Engineer: How can a small protein satisfy exposed backbone edges, cover nonpolar side chains and accommodate nearby charges all at once? That is the problem at this site on an archaeal zinc finger ZPR1-type domain-containing protein.

The target sequence is: MIPCPSCGRELRAVVSTYDVPFFGKVLLTSISCECGFRHADSVVLGEKDPVRYIIKINRENLFTKVIRSTSGTIRIPEIGVAIEPGPASQAFITNLEGVLDRVEGVVRTAMRWNSDDEEKVRRCEWILERIRNTIDGDEELTLILEDPFGNSLIVSDEAFKEIMSKEEAQRLKTGMTIIDITGMSEEELEDLV

The starting minibinder is: RIYLALDYDPITGRIRSMTLVIDGRPVEVRDLEEALEVLRSGEFRRRDEIIILDEFGDFERIR

A model of the two together, with the target as the first chain:
Amino acid sequence: MIPCPSCGRELRAVVSTYDVPFFGKVLLTSISCECGFRHADSVVLGEKDPVRYIIKINRENLFTKVIRSTSGTIRIPEIGVAIEPGPASQAFITNLEGVLDRVEGVVRTAMRWNSDDEEKVRRCEWILERIRNTIDGDEELTLILEDPFGNSLIVSDEAFKEIMSKEEAQRLKTGMTIIDITGMSEEELEDLV
Amino acid sequence: RIYLALDYDPITGRIRSMTLVIDGRPVEVRDLEEALEVLRSGEFRRRDEIIILDEFGDFERIR
């Protein structure tokens, strides 16, 4: 029995496997509670080296499968965008188009939140245009997926895979400790850190 | 709701980065002292970089 961290009820767990020819077996875990708590992660069985995948994104390969674990960082350097592990990170399976769709949604949020800053709005609009042009086949972008625990992968013979140096892997976020500090005094905060 | 998100260096165990999340909006801070200054004043230093805490629990960064 595993108690829900949000409400204390029993969590429901589902474990499944996804076999990737020549790459190995990926274990997908999902934990959920009736209260709405959810957590998902992926684990690549076997090889555990810090890994980097590099692939071009274009109209012809938008359906390429991407498996990003809770320790995976995705970067698209041409447009200056990254998805980094956050305080409640979830593993996801998607494709290259799905990654672009997720980025598009966040860029639109960023544009709304920074609507009083014309330079940031122009930057966001430019990013949205680049994403649209890539999906439409007029441009190409680069996706870089990095995972210091080796639990992420791109399922493609077109992707370049390499082992990250220890120094590079050590600089990546692998998960965060989150502390609710609402209403805490300065003395209480100083004691936490 | 105010959260403090801490990223630790896996080798040294020291805090490597600190992010204050105020009503869902992340504010990166250098240390606890800057975090306290933000909490006291309600003002943030302007950054060229945009950081969003997305609905899936990740930080998304636009440079």

Analyst: The structures, and whether each change strengthens or weakens binding, are computed predictions that no measurement has confirmed.

Engineer: With that minibinder as the baseline, what do I2T, Y3L and E60Y do?

Analyst: Together they are expected to hurt. Binder positions 2 and 3 keep their contacts. Tyr60 adds packing against target Val103, but binder positions 60 and 54 both lose salt bridges to target Arg102, which may explain the cost.

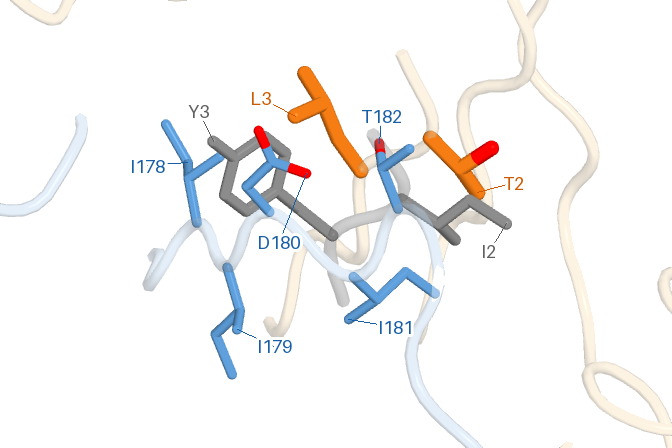
I2T and Y3L near target Ile178, Asp180 and Ile181, with old side chains overlaid in gray, new ones orange and target residues blue. Dashes in these pictures mark polar contacts in a single prediction; some don't hold up in repeat predictions, and the text doesn't count them.

Engineer: What about D7Y, D48T and F59M?

Analyst: They are expected to hurt badly. In the baseline, Asp7 touches target Lys173 and Met176, Asp48's backbone bonds to target Arg123, and Phe59 covers target Gly86, Pro87 and Met176. The variant cannot be placed reliably, so its contacts are unknown.

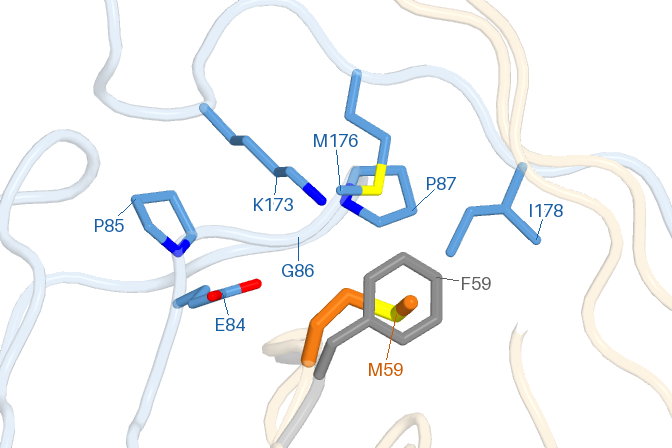
F59M beside target Gly86, Pro87 and Met176.

Engineer: And F59N alone?

Analyst: This substitution is expected to hurt greatly, leaving no dependable binding arrangement. A small polar amide probably cannot replace the binder's phenyl ring against target Pro87 and Met176.

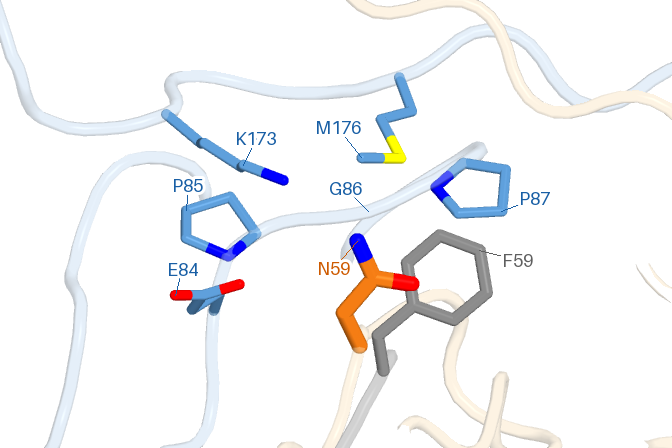
F59N beside target Gly86, Pro87 and Met176.

Engineer: How do R25K, L32A and E60R fare?

Analyst: They are expected to hurt severely, and the binder's placement becomes uncertain. Arg25 originally rests on target Trp113. Alanine may forfeit Leu32's packing on target Leu189 and Val193, while Arg60 may repel target Arg102, but these effects cannot be separated.

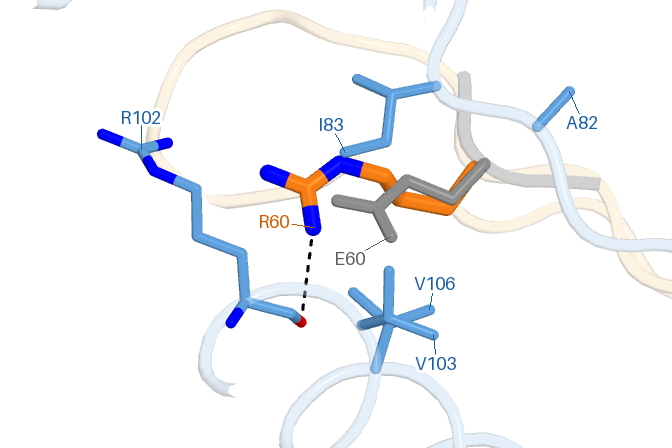
E60R near target Ile83, Arg102 and Val106.

Engineer: What follows from E28R, F59Y and E60T?

Analyst: This round is also expected to hurt badly, with no trustworthy complex. Binder Glu28 only grazes target Lys173 beforehand. Adding a hydroxyl to the binder's Phe59 ring, or removing Glu60's charge beside target Arg102, could each contribute.

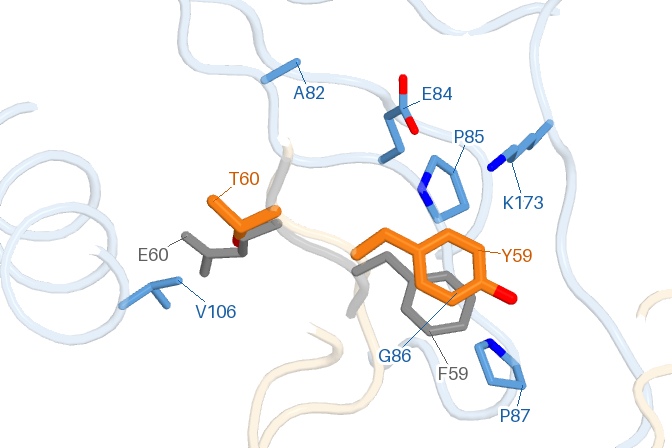
F59Y and E60T near target Glu84, Pro87 and Val106.

Engineer: What does E60I do by itself?

Analyst: It is expected to help, and becomes the baseline. On the binder's fifth strand, Ile60 gives up the salt bridge to target Arg102 but still meets target Ile83 and Val106. Binder Asp54 and Asp58 gain packing against Val106 and Arg102, respectively. A branched hydrocarbon plausibly suits this nonpolar patch better than a carboxylate.

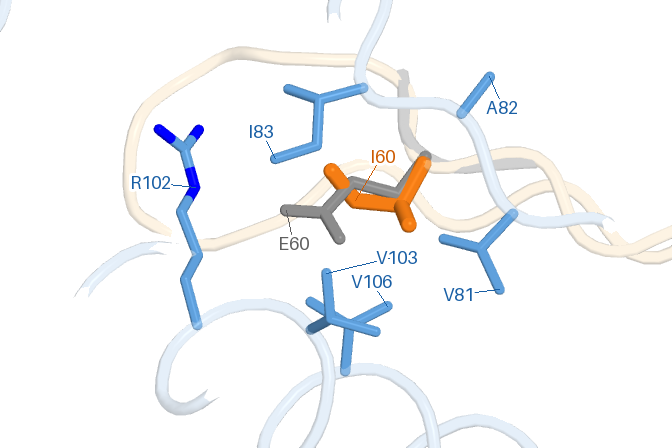
E60I near target Ile83, Arg102 and Val106.

Engineer: And adding D48K and F56Y?

Analyst: The pair is expected to help and is carried forward. Both loop positions keep their roles: Lys48's backbone bonds to target Arg123, and Tyr56 lies against target Arg102. Binder Leu36 gains packing on target Leu189, and binder Ile62 a backbone hydrogen bond to Arg123, so the benefit may be indirect.

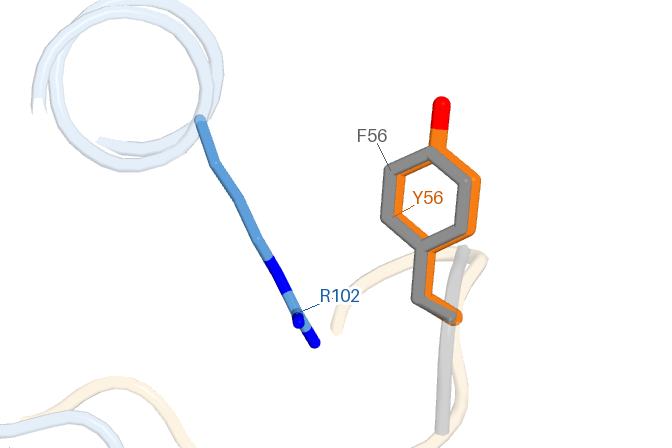
F56Y beside target Arg102.

Engineer: What happens with G57N?

Analyst: It is expected to hurt greatly. Binder position 57 trades backbone pairing with target Ala88 and Ser89 for pairing with Gly86. Neighboring Asp58 loses its hydrogen bond to Gly86 and its packing on Ser89. In this baseline, glycine may allow a better fit along the target loop.

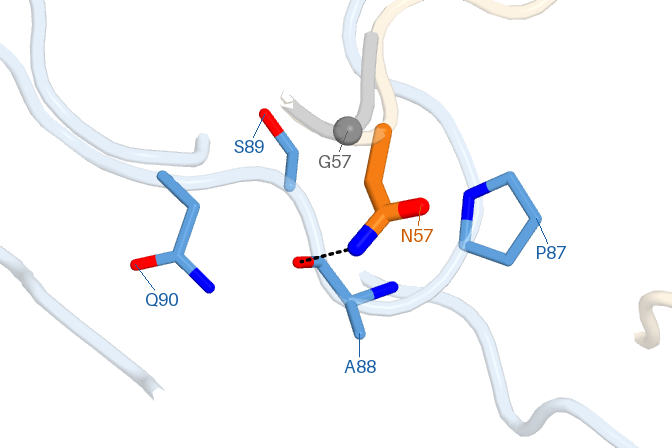
G57N beside target Pro87, Ala88 and Ser89.

Engineer: How about L20Y, R61S and I62L?

Analyst: They are expected to hurt severely, and no reliable placement emerges. Serine cannot reproduce binder Arg61's salt bridge to target Glu84. The round also reshapes Ile62, which touches target Val107, and enlarges Leu20, which skims target Ile181, so the cause is unresolved.

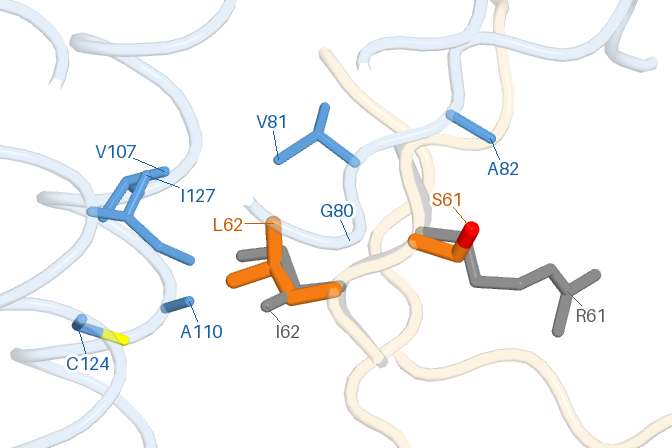
I62L and R61S near target Ala82 and Val107.

Engineer: What do I2T, S17E and R45N bring?

Analyst: They are expected to help, giving a new baseline. On the binder's second strand, Glu17 turns a marginal contact with target Lys173 into packing and a salt bridge, although it sits near target Glu84's like charge and binder Glu28 loses its own bridge to Lys173. Thr2 preserves backbone pairing, and Asn45 has no lasting target contact. Glu17 is a plausible contributor, but is not tested alone.

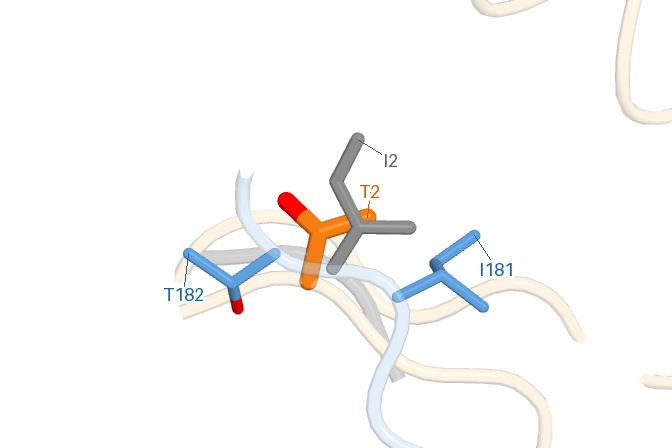
I2T beside target Ile181 and Thr182.

Engineer: What if Y3L accompanies G57N?

Analyst: That combination is expected to hurt badly. Binder Leu3 keeps target Ile178 but exchanges target Pro87 for Asp180. Asn57 contacts target Ala88, yet its backbone pairing again shifts to Gly86. Both substitutions may disturb the fit around that loop.

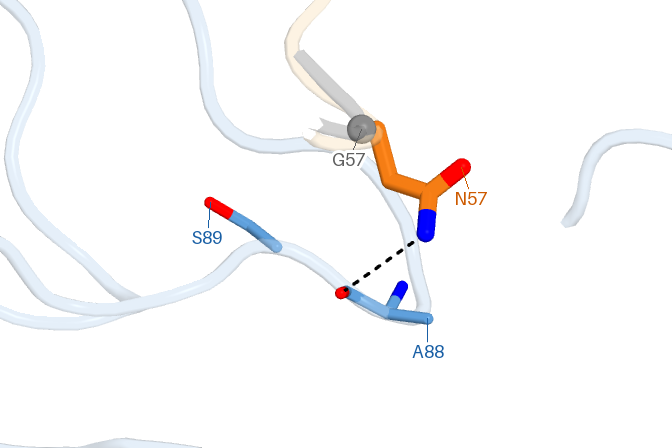
G57N near target Ala88 and Ser89.

Engineer: And L32I, L36I and G57N together?

Analyst: They are expected to make little difference, so the baseline stays. Asn57 still shifts its pairing to target Gly86. On the binder's helix, Ile32 swaps target Leu192 for Leu189, while Ile36 adds target Glu186 and Glu190. This repacking may offset asparagine's cost.

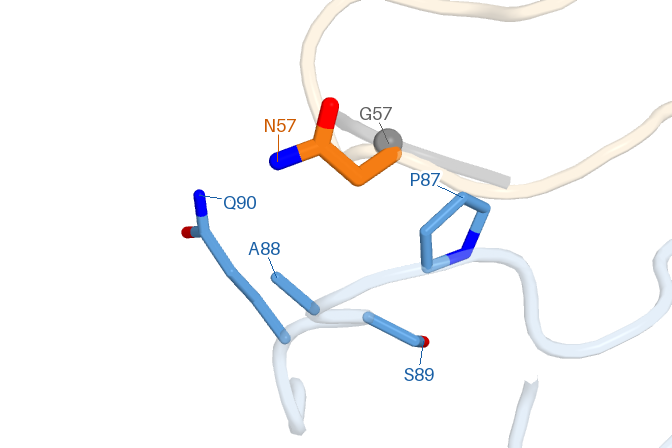
G57N near target Pro87, Ala88 and Ser89.

Engineer: Does S41T matter?

Analyst: It is expected to be neutral and is not kept. Neither serine nor threonine at this binder helix position steadily touches the target.

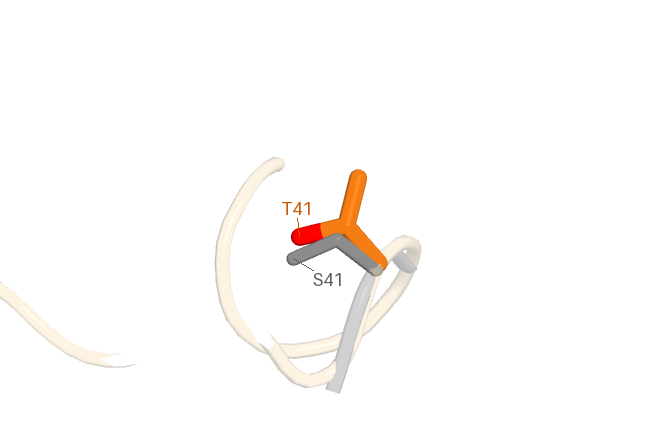
S41T, with no target residue close enough to draw.

Engineer: What about R1L and R16K?

Analyst: These are expected to hurt. Binder Leu1 loses the salt bridge to target Asp180. Lys16 still bonds to the backbone of target Gln170 but no longer to Leu172, perhaps because lysine lacks arginine's broad spread of hydrogen bond donors.

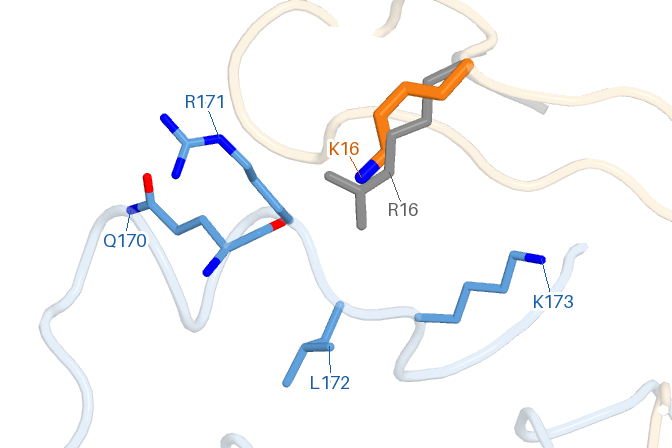
R16K near target Gln170 and Leu172.

Engineer: How do R47A and E49K compare with the baseline?

Analyst: This pair of loop substitutions is expected to hurt. Binder Ala47 retains the backbone bond to target Lys120, and position 49 only brushes the target before and after. Those contacts do not explain the result, though elsewhere binder Ala5 loses target Met176 and Ile62 loses its bond to target Arg123.

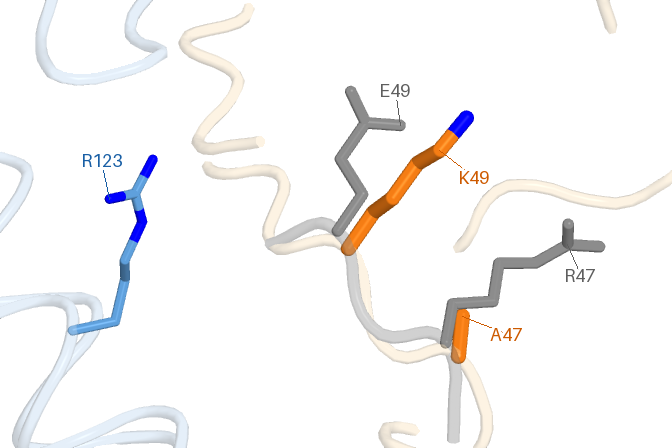
R47A and E49K near target Arg123.

Engineer: And Y3L, L36I and L53Y?

Analyst: The set is expected to hurt greatly. Ile36 adds contact with target Glu186, but binder positions 3 and 53 both leave target Pro87, with Tyr53 settling against target Ile178. Losing that proline packing may matter, although no substitution is isolated.

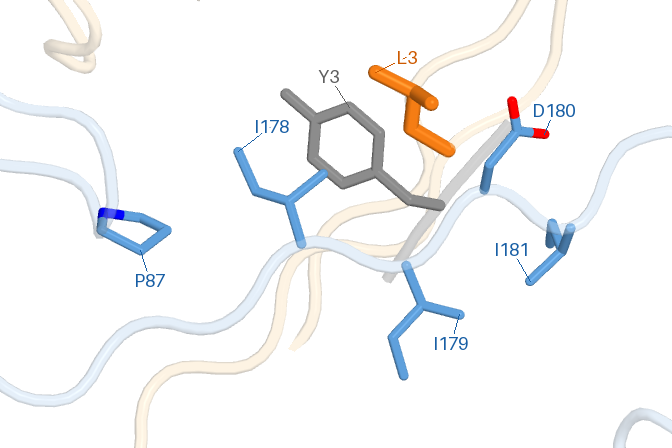
Y3L near target Pro87, Ile178 and Asp180.

Engineer: Which design comes out best overall?

Analyst: The one carrying I2T, S17E, R45N, D48K, F56Y and E60I. It is predicted to bind far better than the start, with a confidently modelled interface.

Its sequence is: RTYLALDYDPITGRIREMTLVIDGRPVEVRDLEEALEVLRSGEFNRRKEIIILDEYGDFIRIR

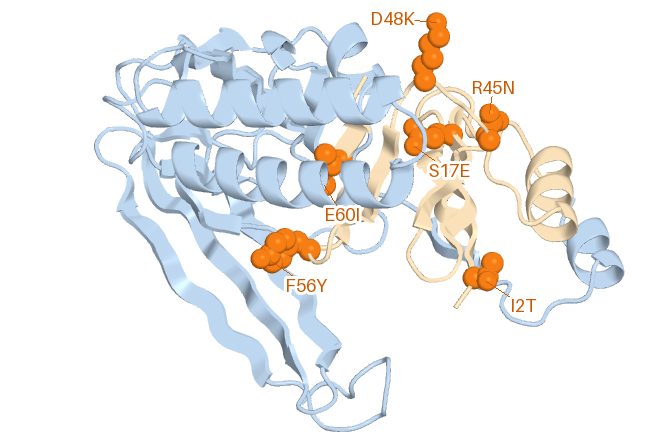
The final complex, with the target pale blue, the binder pale orange and side chains that differ from the start as orange spheres.

Engineer: What does this target want from a binder?

Analyst: The predictions favor backbone pairing along both target edges: binder Thr2, Leu4 and Leu6 along target Thr177 to Thr182, and binder Gly57, Phe59, Arg61 and Arg63 along target Gly80 to Ser89. Among side chains, the clearest preferences are phenylalanine at binder position 59, over target Pro87 and Met176, and nonpolar isoleucine at 60, against target Ile83 and Val106.

Around that core, the favored design pairs binder Arg1 with target Asp180, Glu17 with Lys173, Arg61 with Glu84, and Asp54 and Asp58 with Arg102. Binder Arg16 bonds to target backbone, while Tyr3 and Leu53 cover target Pro87. These roles are less certain, resting on grouped substitutions or modelled contacts alone.

The predictions argue against a small polar residue at binder position 59, and against asparagine at 57, tolerated only alongside the helix substitutions. Every round containing Y3L is also expected to hurt, so they favor keeping the packing around the target's proline loop intact.